Client: How does a binder grip a surface crowded with carboxylates while also covering the exposed aromatic and aliphatic side chains among them? That is the problem at this site on a polymerase nucleotidyl transferase domain-containing protein from the Bacteroidota/Chlorobiota group.

The target sequence is: MSVGNHVLLKELNQLLKARFPNEVVDVVLFGSQVSGHAQKGSDYDILIILKHKADWKIEREISDLCYEIELKFDIITDIHIIGETELPTLRGKQPIFVNAIANGLHG

The starting 71-residue minibinder is: NKNEKALKKLKKKLDKLYQEFKNYPFFRRRYKRLKERMQQENLNEDQIKKLRRRVRKLRRFGYREKAEEQQ

Predicted structure:
Amino acid sequence: MSVGNHVLLKELNQLLKARFPNEVVDVVLFGSQVSGHAQKGSDYDILIILKHKADWKIEREISDLCYEIELKFDIITDIHIIGETELPTLRGKQPIFVNAIANGLHG
Amino acid sequence: NKNEKALKKLKKKLDKLYQEFKNYPFFRRRYKRLKERMQQENLNEDQIKKLRRRVRKLRRFGYREKAEEQQ
């Protein structure tokens, strides 16, 4: 893992928690950028965990903050949003979320 | 040259997307930011590939914003 991944994740976490201090629980970088198999130009897979299930209103704003990180760090992000309340449900038990939480880099 | 031609084609695609989604405020904000990035001089092949991916992502976002606002 590069030092740059910790910096971008810390900054994204700070932006999200500044905007949504009572809703953002965790920010996790996962996938190829964490596993060490990233090729040049590989996406940054990011999981954002909220207290509650996101609606479109919060999702579009979170997406805007992620877009600013994309431009600042010159990366491409692939953003996934899930609520803590969804984690015990069938959606939350999908491998993508379970593996990201277990093996990802937490902000 | 090859990079300049590719960028010109990409700018045309972005402008076409703008005509379809200009009434959607989150799309418009991202369009403006992306258009500004395309004004940089001497963009290399890797930078153009990344811009192409950003245009594709912006297209998907435009359709998503349109669909959500029509509900």

Consultant: Binder helices 2 and 3 face the site. All structures and outcomes here are computed predictions, plausible but untested by experiment. I will mark the target's residues as such; the others belong to the binder.

Client: What do F26W, R54L and R64V do to the starting design?

Consultant: The modelled interface deteriorates sharply. R54 forms salt bridges with target E70 and D74 and hydrogen-bonds to the target I75 backbone, whereas leucine offers only packing. V64 loses the bridge to target E59, and W26 touches only target R60. Lost charge pairing is a likely cause.

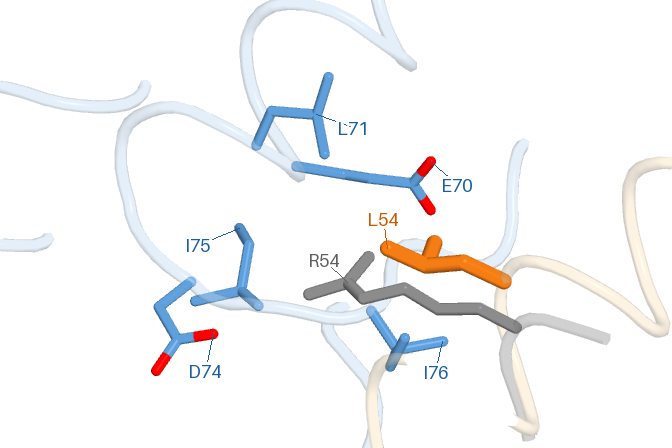
R54L beside target E70, D74 and I75, with the old side chain gray, the new one orange and target residues blue. Here and below, any dashes link polar atoms that lie close in one sampled model; the text follows the consensus of the predictions, so the two can differ.

Client: What about R37N with K50S?

Consultant: This mutant's modelled interface also deteriorates greatly. R37 and K50 pair with target D74 and hydrogen-bond to the target backbone. The shorter, neutral replacements give up those interactions, probably leaving that acidic loop poorly held.

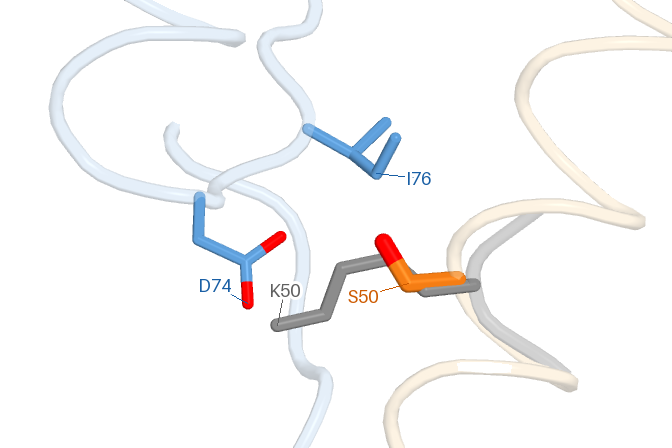
K50S beside target D74 and I76.

Client: And F26H with K50L?

Consultant: The modelled interface improves, making this the running best. On helix 2, histidine hydrogen-bonds to target R60 and D64, where phenylalanine only packs. On helix 3, leucine loses lysine's polar bonds but still lies against target D74 and I76, suggesting that position 50 can do without charge.

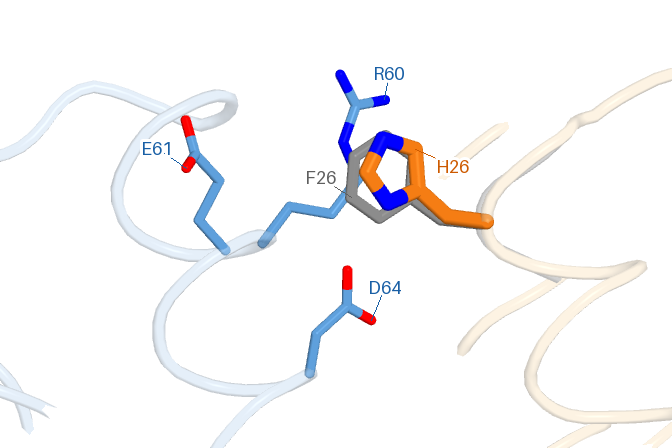
F26H beside target R60, E61 and D64.

Client: Carrying H26 and L50 forward, what do R30N, F61V and E68L do?

Consultant: The modelled interface deteriorates so far that the binder cannot be placed reliably. In the running best, R30 engages target S63, D64 and Y67, while F61 covers target W56 and R60. Shrinking them may remove important support.

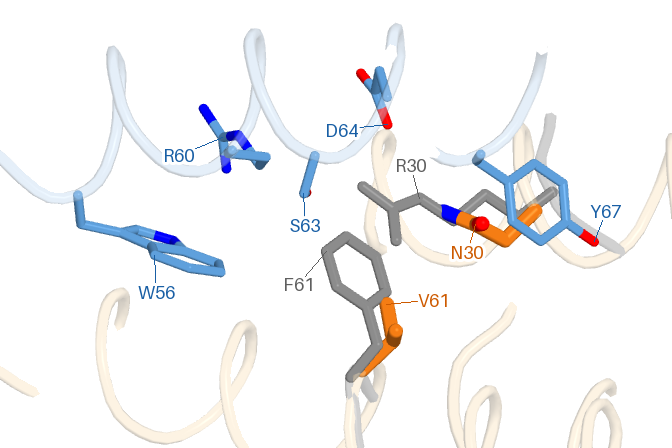
R30N and F61V overlaid on the earlier pose, near target W56, R60, D64 and Y67.

Client: How do L34P, F61N and E68F fare?

Consultant: They bring a large deterioration in the modelled interface. N61 loses hold of target W56 and R60, although F68 still meets that tryptophan. Proline, like the leucine it replaces, only grazes target Y67, but it may distort helix 2.

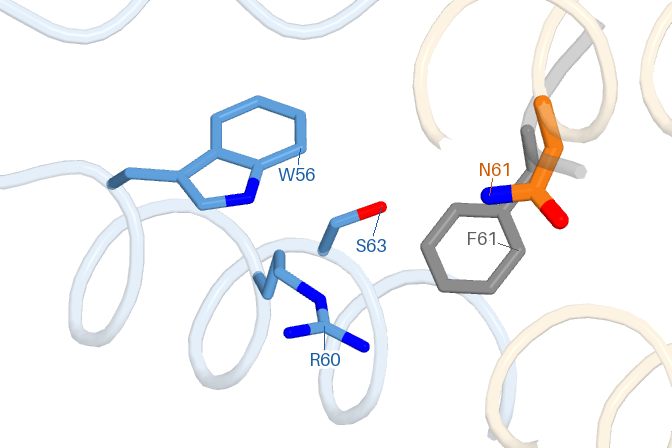
F61N beside target W56, R60 and S63.

Client: What happens with R30W, L50E and R64W?

Consultant: The modelled interface deteriorates severely, leaving no dependable pose. The arginines that pair with target D64 and E59 are gone, and glutamate would sit near target D74, so poorer charge matching is plausible.

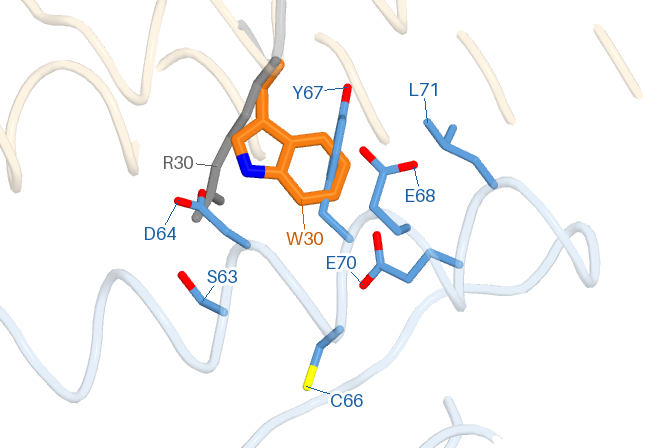
R30W overlaid on the earlier pose, near target S63, D64 and Y67.

Client: And R53F, R54L and E65A?

Consultant: Again the modelled interface deteriorates steeply, with the binder's placement uncertain. The original side chains form salt bridges with target D43, E70 and R60, respectively, which these nonpolar replacements cannot do.

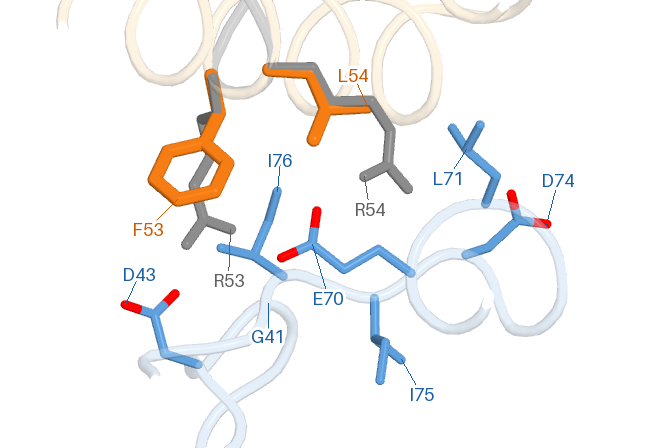
R54L and R53F overlaid on the earlier pose, near target D43, E70 and I76.

Client: What follows from R33K and E68L?

Consultant: The modelled interface deteriorates. K33 preserves the salt bridge to target E68, and binder L68 still touches target W56. However, F61 and E65 lose their packing against that tryptophan, which may explain the setback.

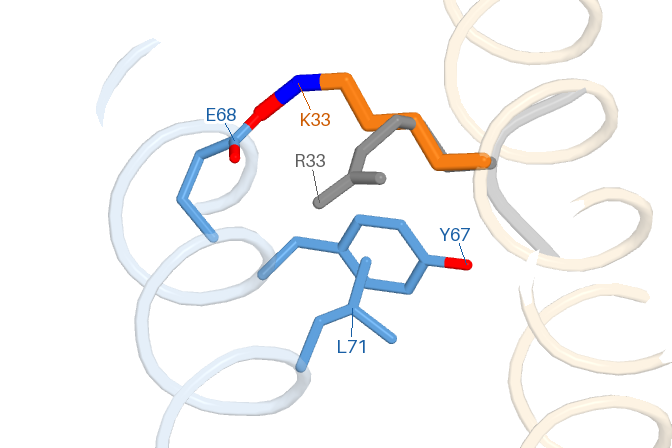
R33K beside target Y67, E68 and L71.

Client: How about R29W with R30A?

Consultant: Here the modelled interface deteriorates greatly. Tryptophan spreads over target D64, Y67 and E68, but neither new residue can pair with the charge of target D64. A30 also loses the hydrogen bond to target S63. The added packing apparently cannot compensate.

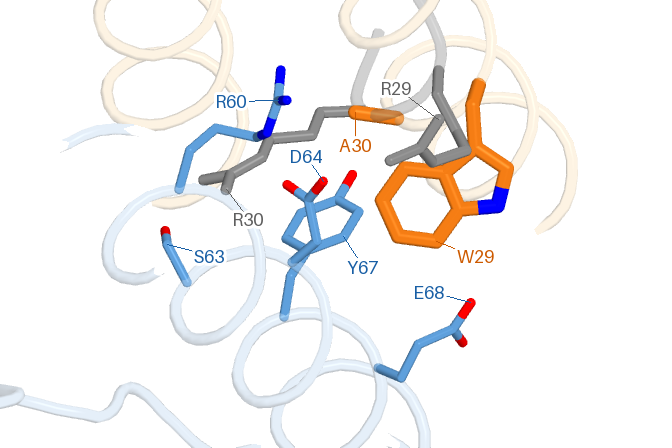
R30A and R29W beside target S63, D64, Y67 and E68.

Client: And H26N with K57I?

Consultant: The modelled interface deteriorates badly, and the binder shifts. N26 lacks histidine's hydrogen bonds. I57 rests on target I76, giving up lysine's bridge to target E70 and its bond to the target T77 backbone, which may help set the binder's position.

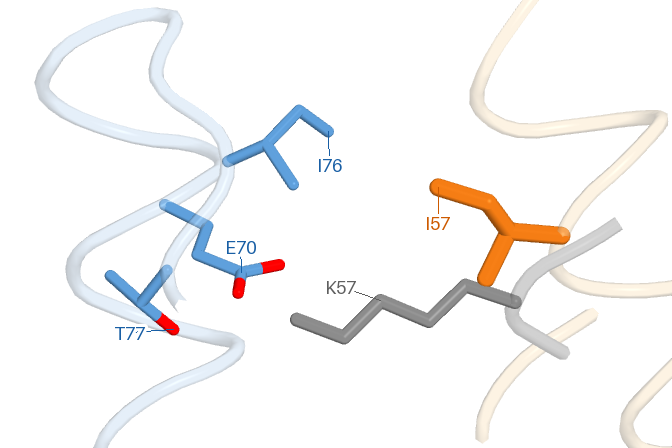
K57I beside target E70, I76 and T77.

Client: What do H26K, L34Y and K57N give?

Consultant: A severe deterioration of the modelled interface, with no trustworthy pose. Lysine could repel target R60, and asparagine cannot form a salt bridge with target E70, but there are no reliable contacts to confirm either explanation.

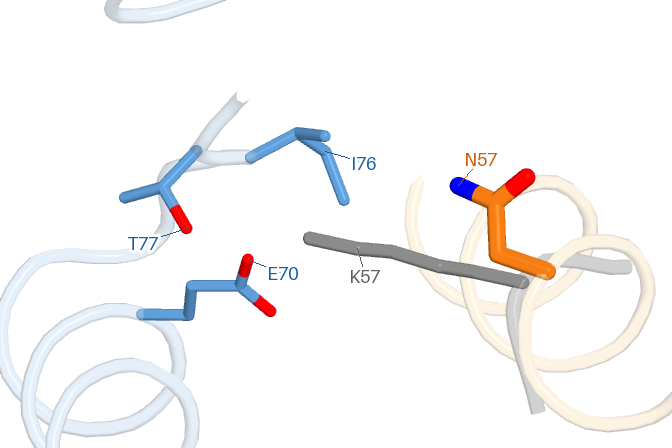
K57N overlaid on the earlier pose, near target E70, I76 and T77.

Client: What about F61L and R64K?

Consultant: The modelled interface deteriorates sharply. Both positions let go of target W56, and K64 sits near the like charge of target R60 instead of pairing with target E59. The flat phenyl and guanidinium groups probably suit the indole ring better.

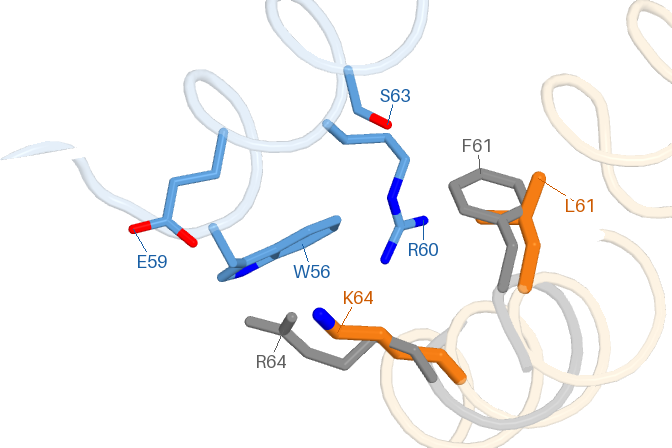
F61L and R64K beside target W56, E59 and R60.

Client: And R29Q, R30V and K57E?

Consultant: The modelled interface holds about level, so the running best stays. These positions lose their salt bridges to target D64 and E70, but the binder shifts: K49 now pairs with target D43, and L50 meets target Y67. That rearrangement may offset the losses.

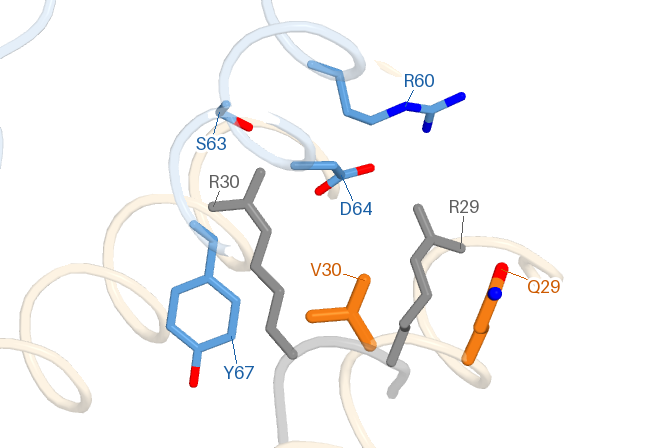
R30V and R29Q beside target S63, D64 and Y67.

Client: How does the mutant with R29G and R30N compare?

Consultant: Its modelled interface deteriorates greatly. N30 hydrogen-bonds to target D64, but neither position retains a salt bridge there, and R54 loses its bridge to target E70. Glycine may also loosen helix 2.

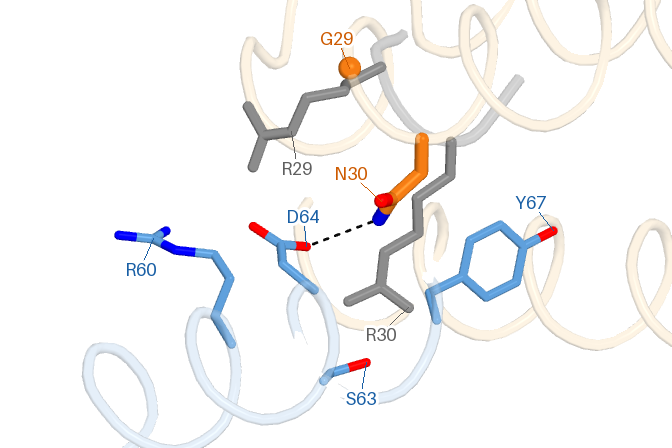
R30N and R29G beside target S63, D64 and Y67.

Client: What of R30Q, F61Q and E68R?

Consultant: With these, the modelled interface deteriorates. Q30 hydrogen-bonds to target S63 and D64, though without arginine's charge. Q61 loses the packing on target W56 and R60, and R68 brings a possibly repulsive charge near target R60.

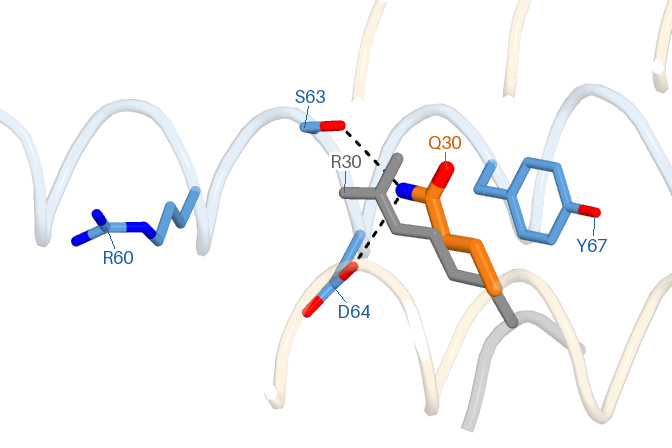
R30Q beside target S63, D64 and Y67.

Client: And R29D with R64E?

Consultant: The modelled interface deteriorates. Reversing these charges removes the bridges to target D64 and E59, and E64 only brushes target W56. Carboxylates seem poorly matched to these acidic neighbours.

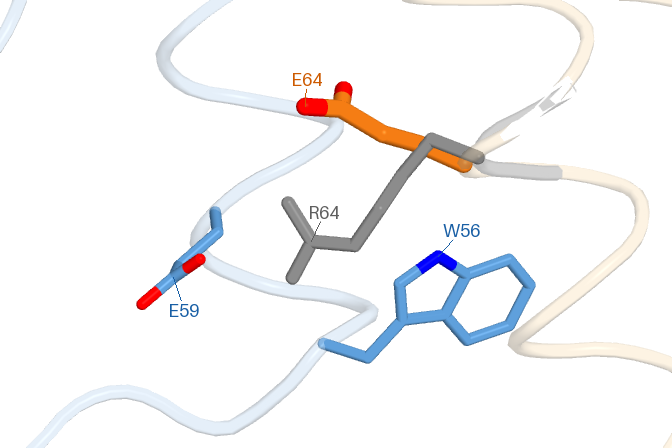
R64E beside target W56 and E59.

Client: What happens with H26Y, R64H and E68N?

Consultant: A large deterioration of the modelled interface follows. Y26 lies against target R60 and D64 without histidine's hydrogen bonds. H64 loses target E59 and scarcely reaches target W56, which N68 still contacts but F61 no longer covers.

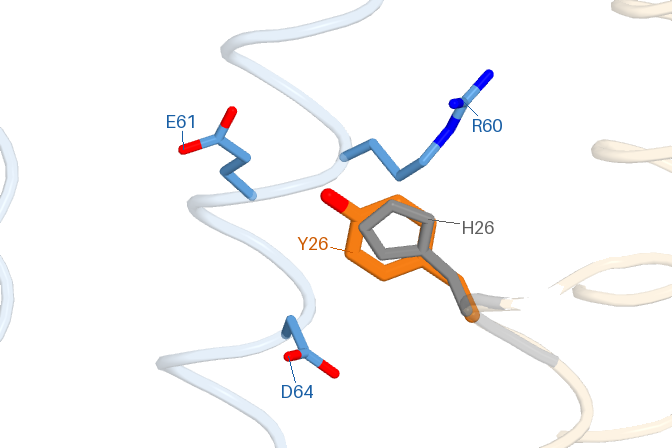
H26Y beside target R60, E61 and D64.

Client: And K11L, R37K and R54Y?

Consultant: The modelled interface improves, and this mutant becomes the running best. Y54 gives up the salt bridge to target E70 but keeps the hydrogen bonds to the backbone of target E70 and I75, and adds packing on the latter. K37 reproduces arginine's contacts, while L11, on helix 1, makes no lasting target contact. Tyrosine's ring and hydroxyl may explain the gain, though no mutant isolates that substitution.

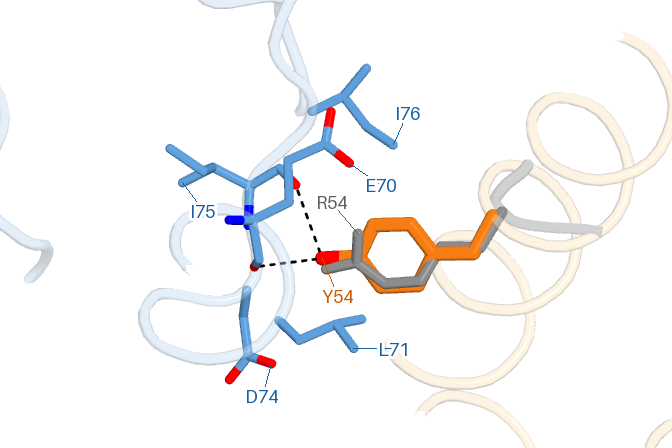
R54Y beside target E70, L71, I75 and I76.

Client: Which design is best overall?

Consultant: The one carrying K11L, F26H, R37K, K50L and R54Y. Its modelled interface improves greatly on the start and is predicted with confidence.

Its sequence is: NKNEKALKKLLKKLDKLYQEFKNYPHFRRRYKRLKEKMQQENLNEDQIKLLRRYVRKLRRFGYREKAEEQQ

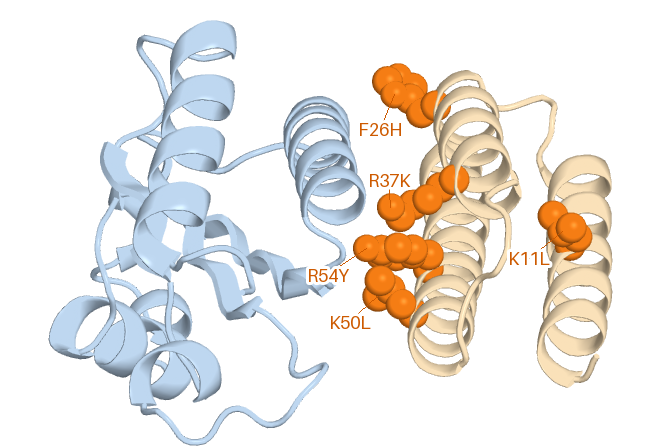
The final complex, with the target pale blue, the binder pale orange and side chains that differ from the start as orange spheres.

Client: So what does this target want from a binder?

Consultant: Since the substitutions come in groups, individual preferences are inferences. On helix 2, the predictions favor histidine at 26, hydrogen-bonding to target R60 and D64, and arginine at 30, against target S63, D64 and Y67. Positive side chains at 33 and 37 meet target E68 and D74.

On helix 3, they favor leucine at 50 for packing, and a side chain at 54, such as tyrosine, that both packs and hydrogen-bonds to the target backbone. R53 and K57 pair with target D43 and E70, while D46 and E65 answer target K40 and R60. F61 and R64 supply flat surfaces for target W56.

The predictions generally disfavor uncovering that tryptophan, placing acids opposite target acids, and trading polar anchors for purely nonpolar side chains. There are exceptions: position 50 accepts leucine, and R30 and K57 can go in a mutant whose shifted pose finds other contacts.